# Editing a two-helix minibinder against a Nostocales regulator

The starting design was a 91-residue minibinder, two helices joined by a short loop. Its target was a helix-turn-helix transcriptional regulator from Nostocales, possibly a single domain of it. All structures and outcomes here were computed and have not been tested experimentally.

Target sequence: MINKKPNFVEGVSFLRQLREALNLTREQFAVKIGTTGSTVYRWETGRHPVSFNSRQWKSFHKEVLEPLGINVYDLPDDLGAPYKMSASIDLEFIPDSDQ

Starting binder: SEVEEIRQQMAEIRANNEEIMSRMDRLDKEILRLKRQIRALRRSGKGNQKEIRRLKRQIRALKRETEELDEQLDVNDARLMELQEELERNQ

Predicted starting complex, target first:
Amino acid sequence: MINKKPNFVEGVSFLRQLREALNLTREQFAVKIGTTGSTVYRWETGRHPVSFNSRQWKSFHKEVLEPLGINVYDLPDDLGAPYKMSASIDLEFIPDSDQ
Amino acid sequence: SEVEEIRQQMAEIRANNEEIMSRMDRLDKEILRLKRQIRALRRSGKGNQKEIRRLKRQIRALKRETEELDEQLDVNDARLMELQEELERNQ
Repeated sequence: MINKKPNFVEGVSFLRQLREALNLTREQFAVKIGTTGSTVYRWETGRHPVSFNSRQWKSFHKEVLEPLGINVYDLPDDLGAPYKMSASIDLEFIPDSDQ
Repeated sequence: SEVEEIRQQMAEIRANNEEIMSRMDRLDKEILRLKRQIRALRRSGKGNQKEIRRLKRQIRALKRETEELDEQLDVNDARLMELQEELERNQ
């Protein structure tokens, strides 16, 4: 099954959008990453900045980024923060980009 | 079985956490609504200081409730950790 890269909406937590693109509850996402649903909630609501240890980064890459086709180098600095278009993201060909 | 009982307790705690987080989301939205009301009253300039103080008291109460719910999430997470360790000992 091929997952599509989601169309991200500005102003909504980037991490939440990744989770919802995978049709995961916070608890299901937490299991995949190796954390708790309440931790994911705190990340998505901005109560805590996102922080992964090495195992969690590997799980996040394997279980989240790969299925969604997201390049790790295009990630925003704070994964939980509301999504914003970043000028620091590498240019890529996007035929229907809203620039 | 003992394993089944542990898994059931964990499921119940996770369900409770979902309810807590849902309630925290509703409280956050209400706080934003009240903040917008305060901004509107300040713009009107009609000497609404008593009403503004009432709204500020409501916001403080909602924030206290949100803090209590956040503390309950911490308690529940600690309990989940204990149950996970117990589950691993019984497998």

On the binder's first helix, M21 rested on target R26, G37 and Y41, and M24 on Y41 and R47. Binder D25 hydrogen-bonded to Y41, and D28 formed a salt bridge with R47. On its second helix, D70 and D74 paired with target R42, L73 lay against S38, and D77 hydrogen-bonded to T36 and S38.

Each step edited the binder and was compared with the incumbent, the best design up to then.

## Step 1: R14→E, M21→Y, D25→I, D77→H

The change was R14→E, M21→Y, D25→I and D77→H, and the predicted hold was neither tighter nor looser. Binder Y21 added hydrogen bonds to target E27 and the G37 and S38 backbone. However, binder I25 and H77 gave up the aspartates' hydrogen bonds, and E14 brought like charge near target E27. Gains and losses may have cancelled, and the starting design stayed.

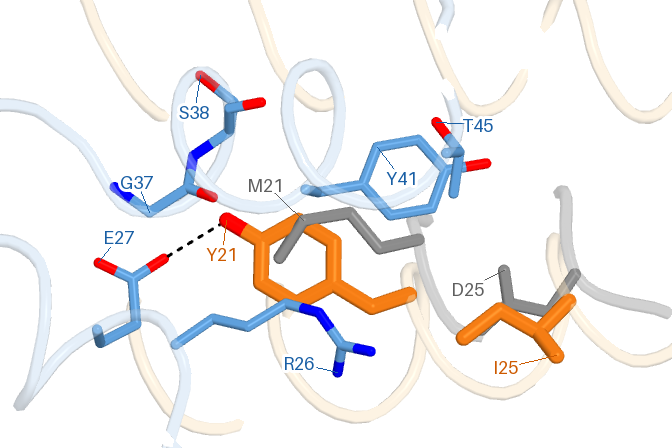
M21→Y and D25→I near target E27, G37, S38 and Y41, with old side chains gray, new ones orange and target residues blue. Only one of the repeated predictions is pictured each time, with dashes for its possible hydrogen bonds; the text follows the consensus of the predictions, so the two can differ.

## Step 2: L73→W, D77→L

With L73→W and D77→L, the modelled complex seemed far more loosely bound. No reliable placement emerged, and neither edit was kept. Tryptophan may have crowded target S38, while leucine could not supply the aspartate's hydrogen bonds to target T36 and S38.

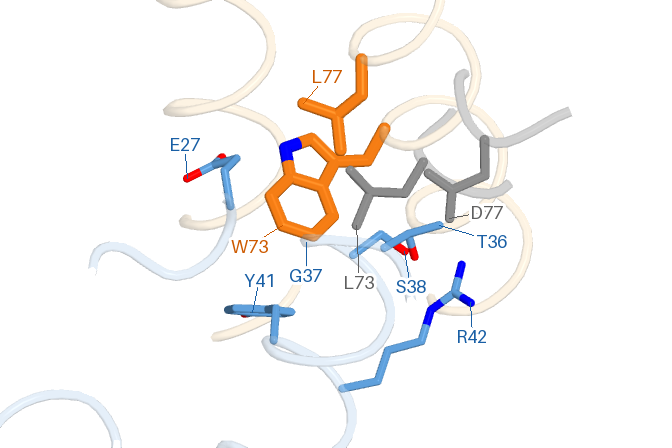
L73→W and D77→L beside target T36, S38 and R42.

## Step 3: D74→Y

Within the binder, D74→Y increased predicted affinity. The salt bridge to target R42 gave way to a ring lying against that arginine and a hydrogen bond to target H48. Binder D25 also settled against target Y41. Aromatic rings pair well with arginine, which may have helped. This became the incumbent.

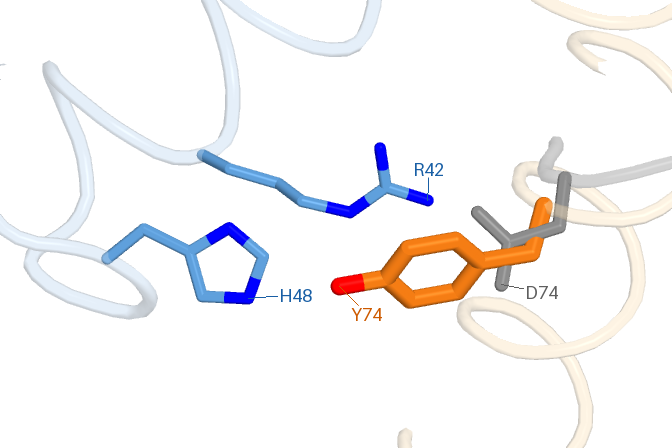
D74→Y with target R42 and H48.

## Step 4: D28→S, Y74→G

Swapping in D28→S and Y74→G left a binder predicted to be about equally good. Binder S28 lost the bridge to target R47, and G74 only grazed target R42. Binder E67 and D70 picked up R47, possibly compensating, so the tyrosine appeared dispensable. The incumbent stood.

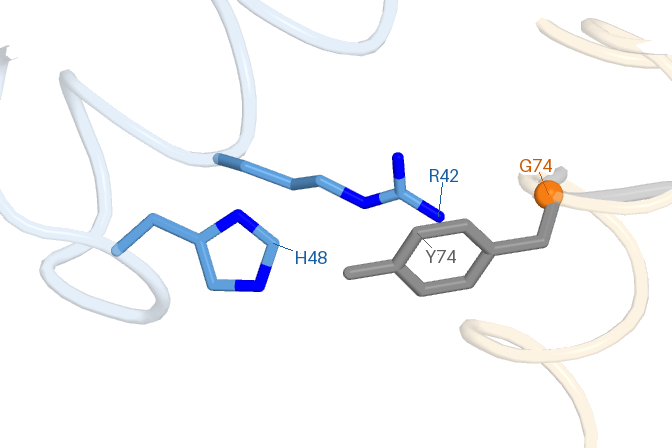
Y74→G with target R42 and H48.

## Step 5: M21→I, D28→E, D70→N, Y74→L

Against the incumbent, M21→I, D28→E, D70→N and Y74→L produced far looser predicted binding. The model could not place this variant reliably, and it was dropped. The edits removed the charge facing target R42 and altered side chains touching target Y41, R47 and H48, so no single cause could be assigned.

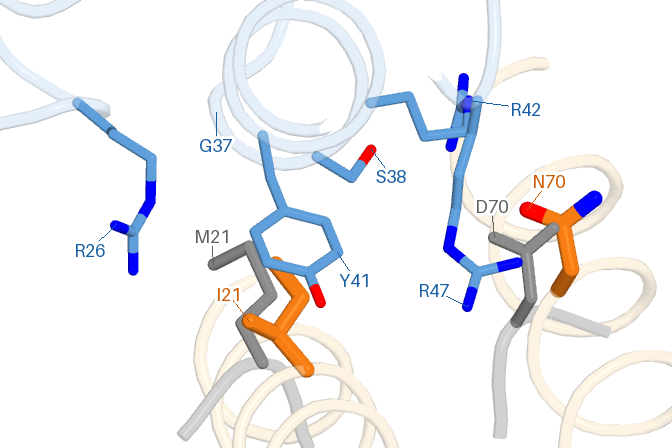
M21→I and D70→N near target Y41, R42 and R47.

## Step 6: R14→I, I31→H, T66→D, Y74→D

The change was R14→I, I31→H, T66→D and Y74→D, and the predicted hold was tighter. In a shifted pose, binder D66 formed a salt bridge with target R47, which threonine had only brushed, and D74 restored the bridge to target R42. Binder I14 still touched target E27 but lost its salt bridge, while H31 had no lasting partner. Charge matching plausibly helped, though no edit was isolated. All four were carried forward.

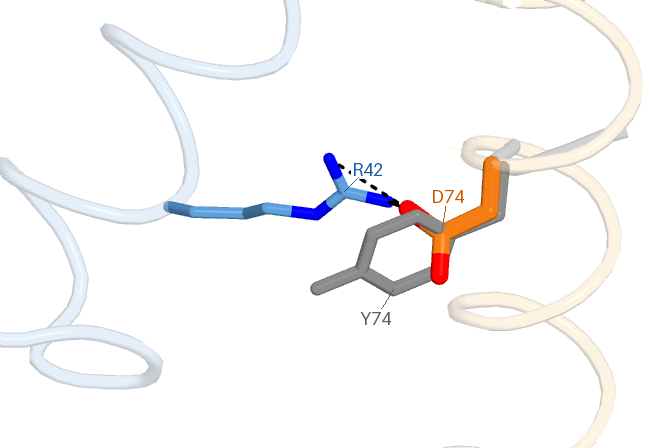
Y74→D at target R42, with the old binder laid onto the new pose.

## Step 7: D25→S, G47→D, D70→K, L73→F

With D25→S, G47→D, D70→K and L73→F, the modelled complex seemed far more loosely bound. The binder sat differently: S25 lost target Y41, K70 left target R42 for Y41, and F73 moved from target S38 to T45. Binder D47, in the loop, had no steady contact. A positive lysine facing arginine was one plausible cause. Nothing was kept.

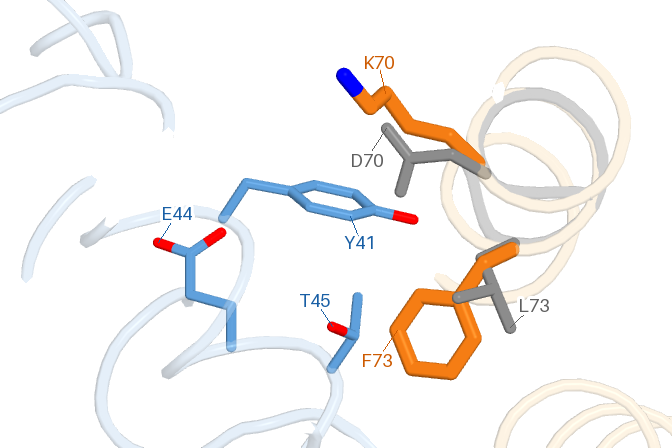
D70→K and L73→F near target Y41 and T45, with the old binder laid onto the new pose.

## Step 8: K35→V, R42→K, K56→I, K63→L

Within the binder, K35→V, R42→K, K56→I and K63→L increased predicted affinity. None of the old residues had held the target. As the pose shifted, binder I56 met target L91 and I94, L63 met M85, and M24 gained a backbone hydrogen bond to R47. Binder V35 and K42 had no steady partners. Covering the target's hydrophobic C-terminal stretch may explain the gain. The set became the incumbent.

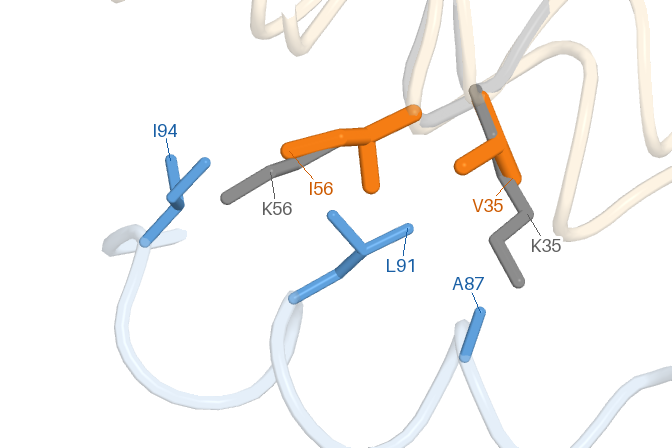
K56→I and K35→V with target A87, L91 and I94, the old binder laid onto the new pose.

## Step 9: H31→N, L73→Y

Swapping in H31→N and L73→Y left a much weaker predicted binder. It had no dependable pose and was discarded. In the incumbent, binder H31 now touched target M85 and hydrogen-bonded to S88, while L73 lay against target S38 and R42. Losing the histidine or crowding the leucine's site could each have contributed.

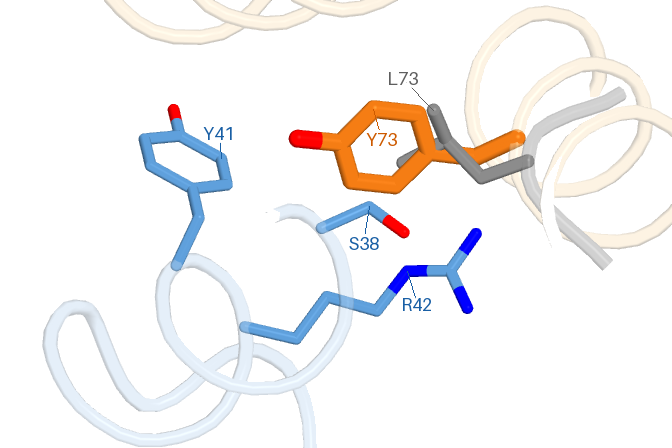
L73→Y beside target S38, Y41 and R42.

## Step 10: M24→I, I38→V, D70→M, L73→Y

Against the incumbent, M24→I, I38→V, D70→M and L73→Y produced far looser predicted binding, with no trustworthy pose. Binder I38 had lacked a steady partner, but M24 had covered target Y41 and R47. Methionine could not replace D70's side-chain bonds to target R42 and H48, and binder position 73 again carried a ring. The causes were inseparable, and the incumbent stayed.

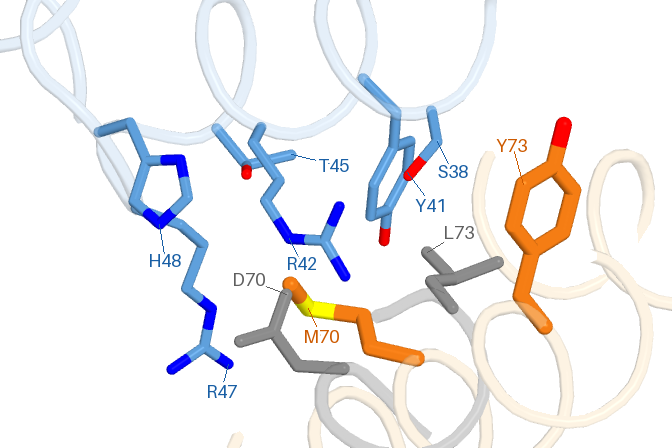
D70→M and L73→Y near target S38, R42 and H48.

## Step 11: N16→H, E18→Q

The change was N16→H and E18→Q, and the predicted hold was tighter. Neither new residue on the first helix touched the target steadily. Binder E18 had sat near target E27, so neutral glutamine may have relieved repulsion, although the histidine's share was unknown. Both edits were carried forward.

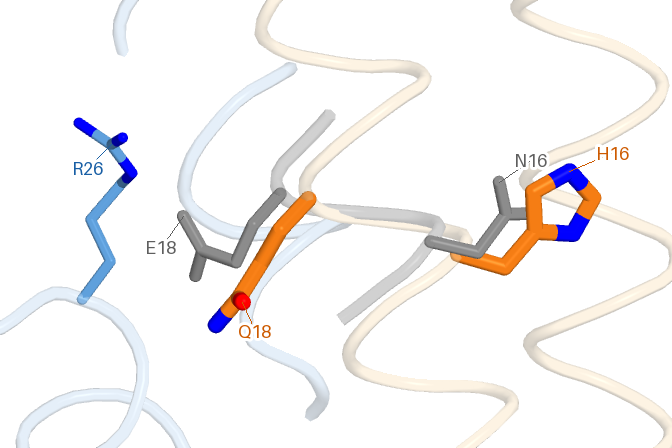
E18→Q and N16→H with target R26.

## Step 12: R39→K

With R39→K, the modelled complex seemed about as tightly bound. The edit preserved charge at a first-helix position with no lasting target contact. Binder D66 slipped off target M85 at no evident cost, and the arginine was retained.

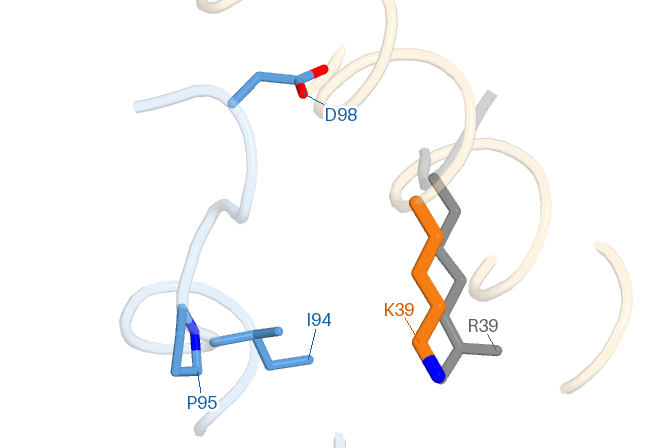
R39→K with target I94, P95 and D98.

## Step 13: I38→W, D66→W

Within the binder, I38→W and D66→W sharply decreased predicted affinity. Binder W38 reached target I89. W66 touched target R47 and hydrogen-bonded to Y41, but gave up the R47 salt bridge and the contacts with Y83 and M85. The pose shifted and binder M24 lost R47, which new first-helix contacts with target R26, G37 and Y41 apparently could not offset. Neither edit was kept.

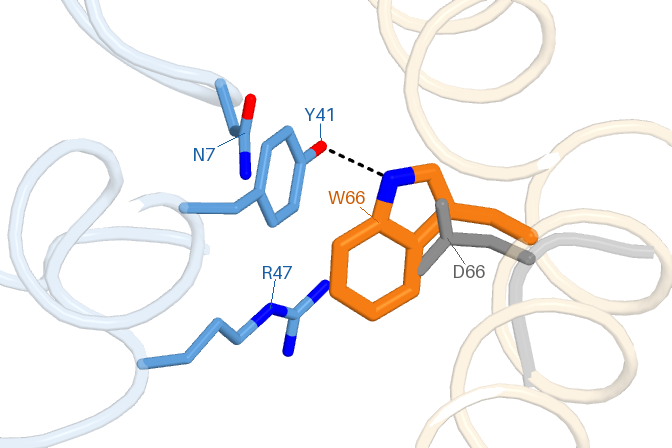
D66→W near target Y41 and R47, with the old binder laid onto the new pose.

## Step 14: D66→Y

Swapping in D66→Y alone left a much weaker predicted binder. Tyrosine lay against target R47 without the aspartate's salt bridge or its contacts with target Y83 and M85. The pose shifted, binder M24 again lost R47, and M21 lost its backbone bond to target Y41. The site apparently suited a compact acid better than a bulky ring, and D66 stayed.

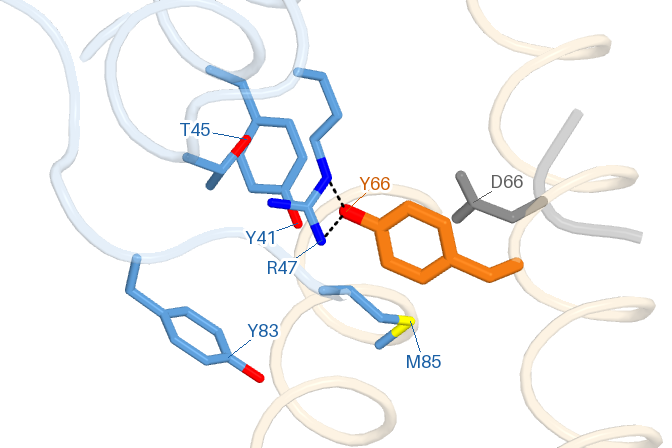
D66→Y among target R47, Y83 and M85.

## Step 15: N17→D, I59→K

Against the incumbent, N17→D and I59→K produced roughly equivalent predicted binding. Binder position 17 still only skimmed target S38. Binder K59 kept the contact with target I89 and added a salt bridge to E92, while H31 traded target S88 for the K84 backbone. The exposed bridge perhaps added little in water, and the edits were not adopted.

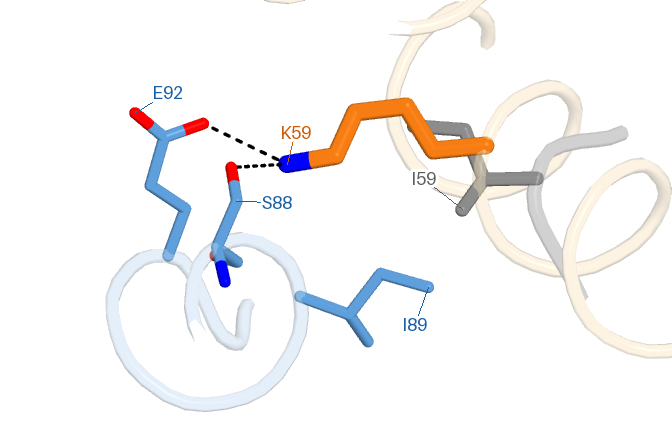
I59→K with target S88, I89 and E92.

## Step 16: R43→H

The change was R43→H, and the predicted hold was neither tighter nor looser. Neither residue, near the end of the binder's first helix, engaged the target steadily, which probably explains the indifference. The incumbent was unchanged.

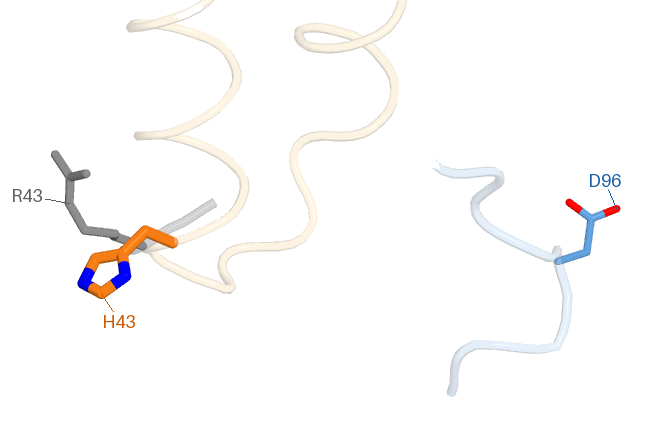
R43→H with target D96.

## Step 17: K42→R, L62→N, D70→S, L73→F

With K42→R, L62→N, D70→S and L73→F, the modelled complex seemed far more loosely bound. It lacked a credible pose and was set aside. Binder K42 had bonded to the backbone of target I94, and L62 had grazed target M85. Losing D70's charge beside target R42 and putting a ring at binder position 73 were likelier causes, though neither was isolated.

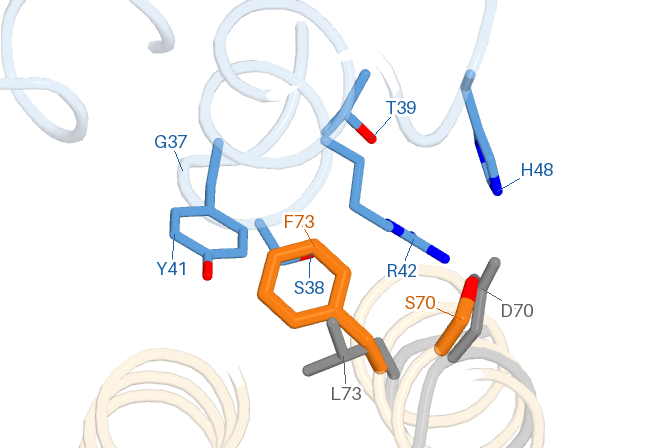
D70→S and L73→F near target S38, R42 and H48, with the variant laid onto the earlier design's pose.

## Step 18: E4→A, D28→S, H31→V, D70→S

Within the binder, E4→A, D28→S, H31→V and D70→S decreased predicted affinity. In a shifted pose, binder S28 and S70 hydrogen-bonded to target R47 and R42 in place of salt bridges, and S70 lost H48. Binder V31 left target M85 and S88, D66 lost its bond to Y83, and position 4 remained out of contact. The serines seemed only partial substitutes for acids. The incumbent stood.

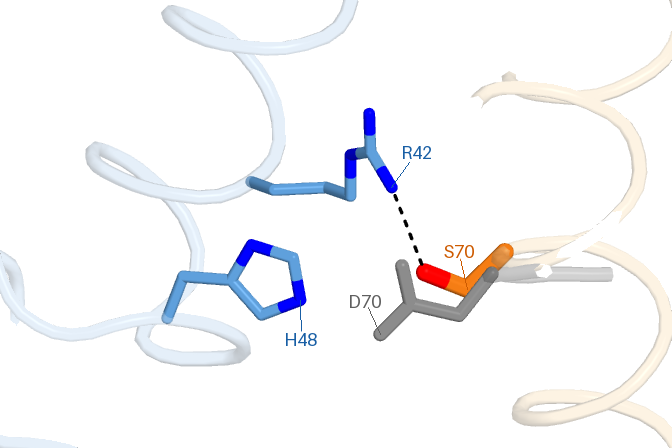
D70→S with target R42 and H48.

## Step 19: L73→W

Swapping in L73→W alone left a much weaker predicted binder, with no reliable pose, so leucine stayed. Every variant with a ring here had fared far worse, and this one isolated the position. The space against target S38 and R42 probably could not accommodate an aromatic side chain.

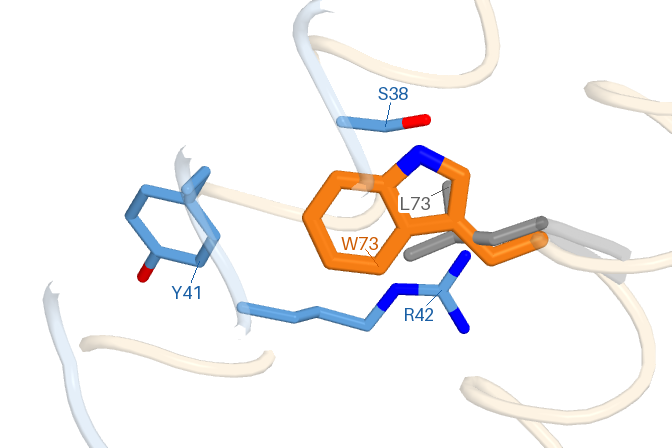
L73→W beside target S38, Y41 and R42.

## The resulting design

The best design came from step 11, with a confidently modelled interface and far better predicted binding than the start. It carried R14→I, N16→H, E18→Q, I31→H, K35→V, R42→K, K56→I, K63→L and T66→D. Binder position 74 had returned to aspartate.

Final binder: SEVEEIRQQMAEIIAHNQEIMSRMDRLDKEHLRLVRQIRALKRSGKGNQKEIRRLIRQIRALLREDEELDEQLDVNDARLMELQEELERNQ

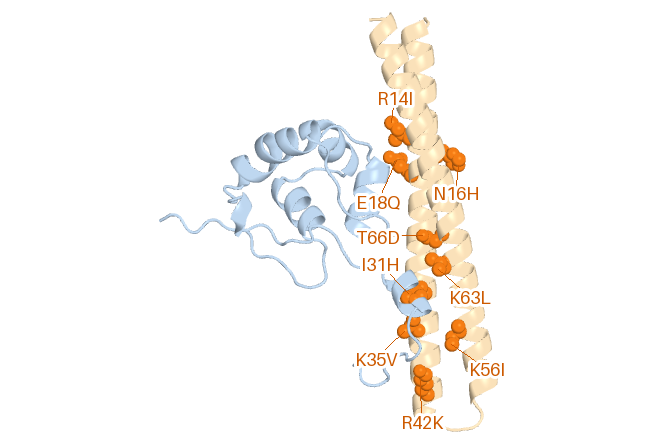
The whole final complex, with the target pale blue, the binder pale orange and side chains that differ from the start as orange spheres.

## What the target wants

The predictions favored acids around the target's R42 and R47. Binder D70, D74 and D77 met R42, with D70 also reaching H48 and D77 bonding to T36 and S38. Binder D28 and D66 met R47, with D66 also engaging Y83 and M85. D66 had the most direct support, and every variant lacking D70 fared worse, though always alongside other edits. Positions 28 and 74 were more forgiving in earlier designs.

Between these charges, the favored side chains were nonpolar and moderate in size: binder L73 against target S38 and R42, and M21 and M24 over target Y41, where D25 added a hydrogen bond. Toward the target's C-terminus, binder H31 met M85 and S88, I59 met I89, and K42 bonded to the I94 backbone. Hydrophobic residues at binder positions 56 and 63 arrived with a gain, but were not among the final design's main contacts.

The predictions argued most clearly against aromatic rings at binder positions 66 and 73. More tentatively, they disfavored removing the charge at position 70 or placing an acid near target E27.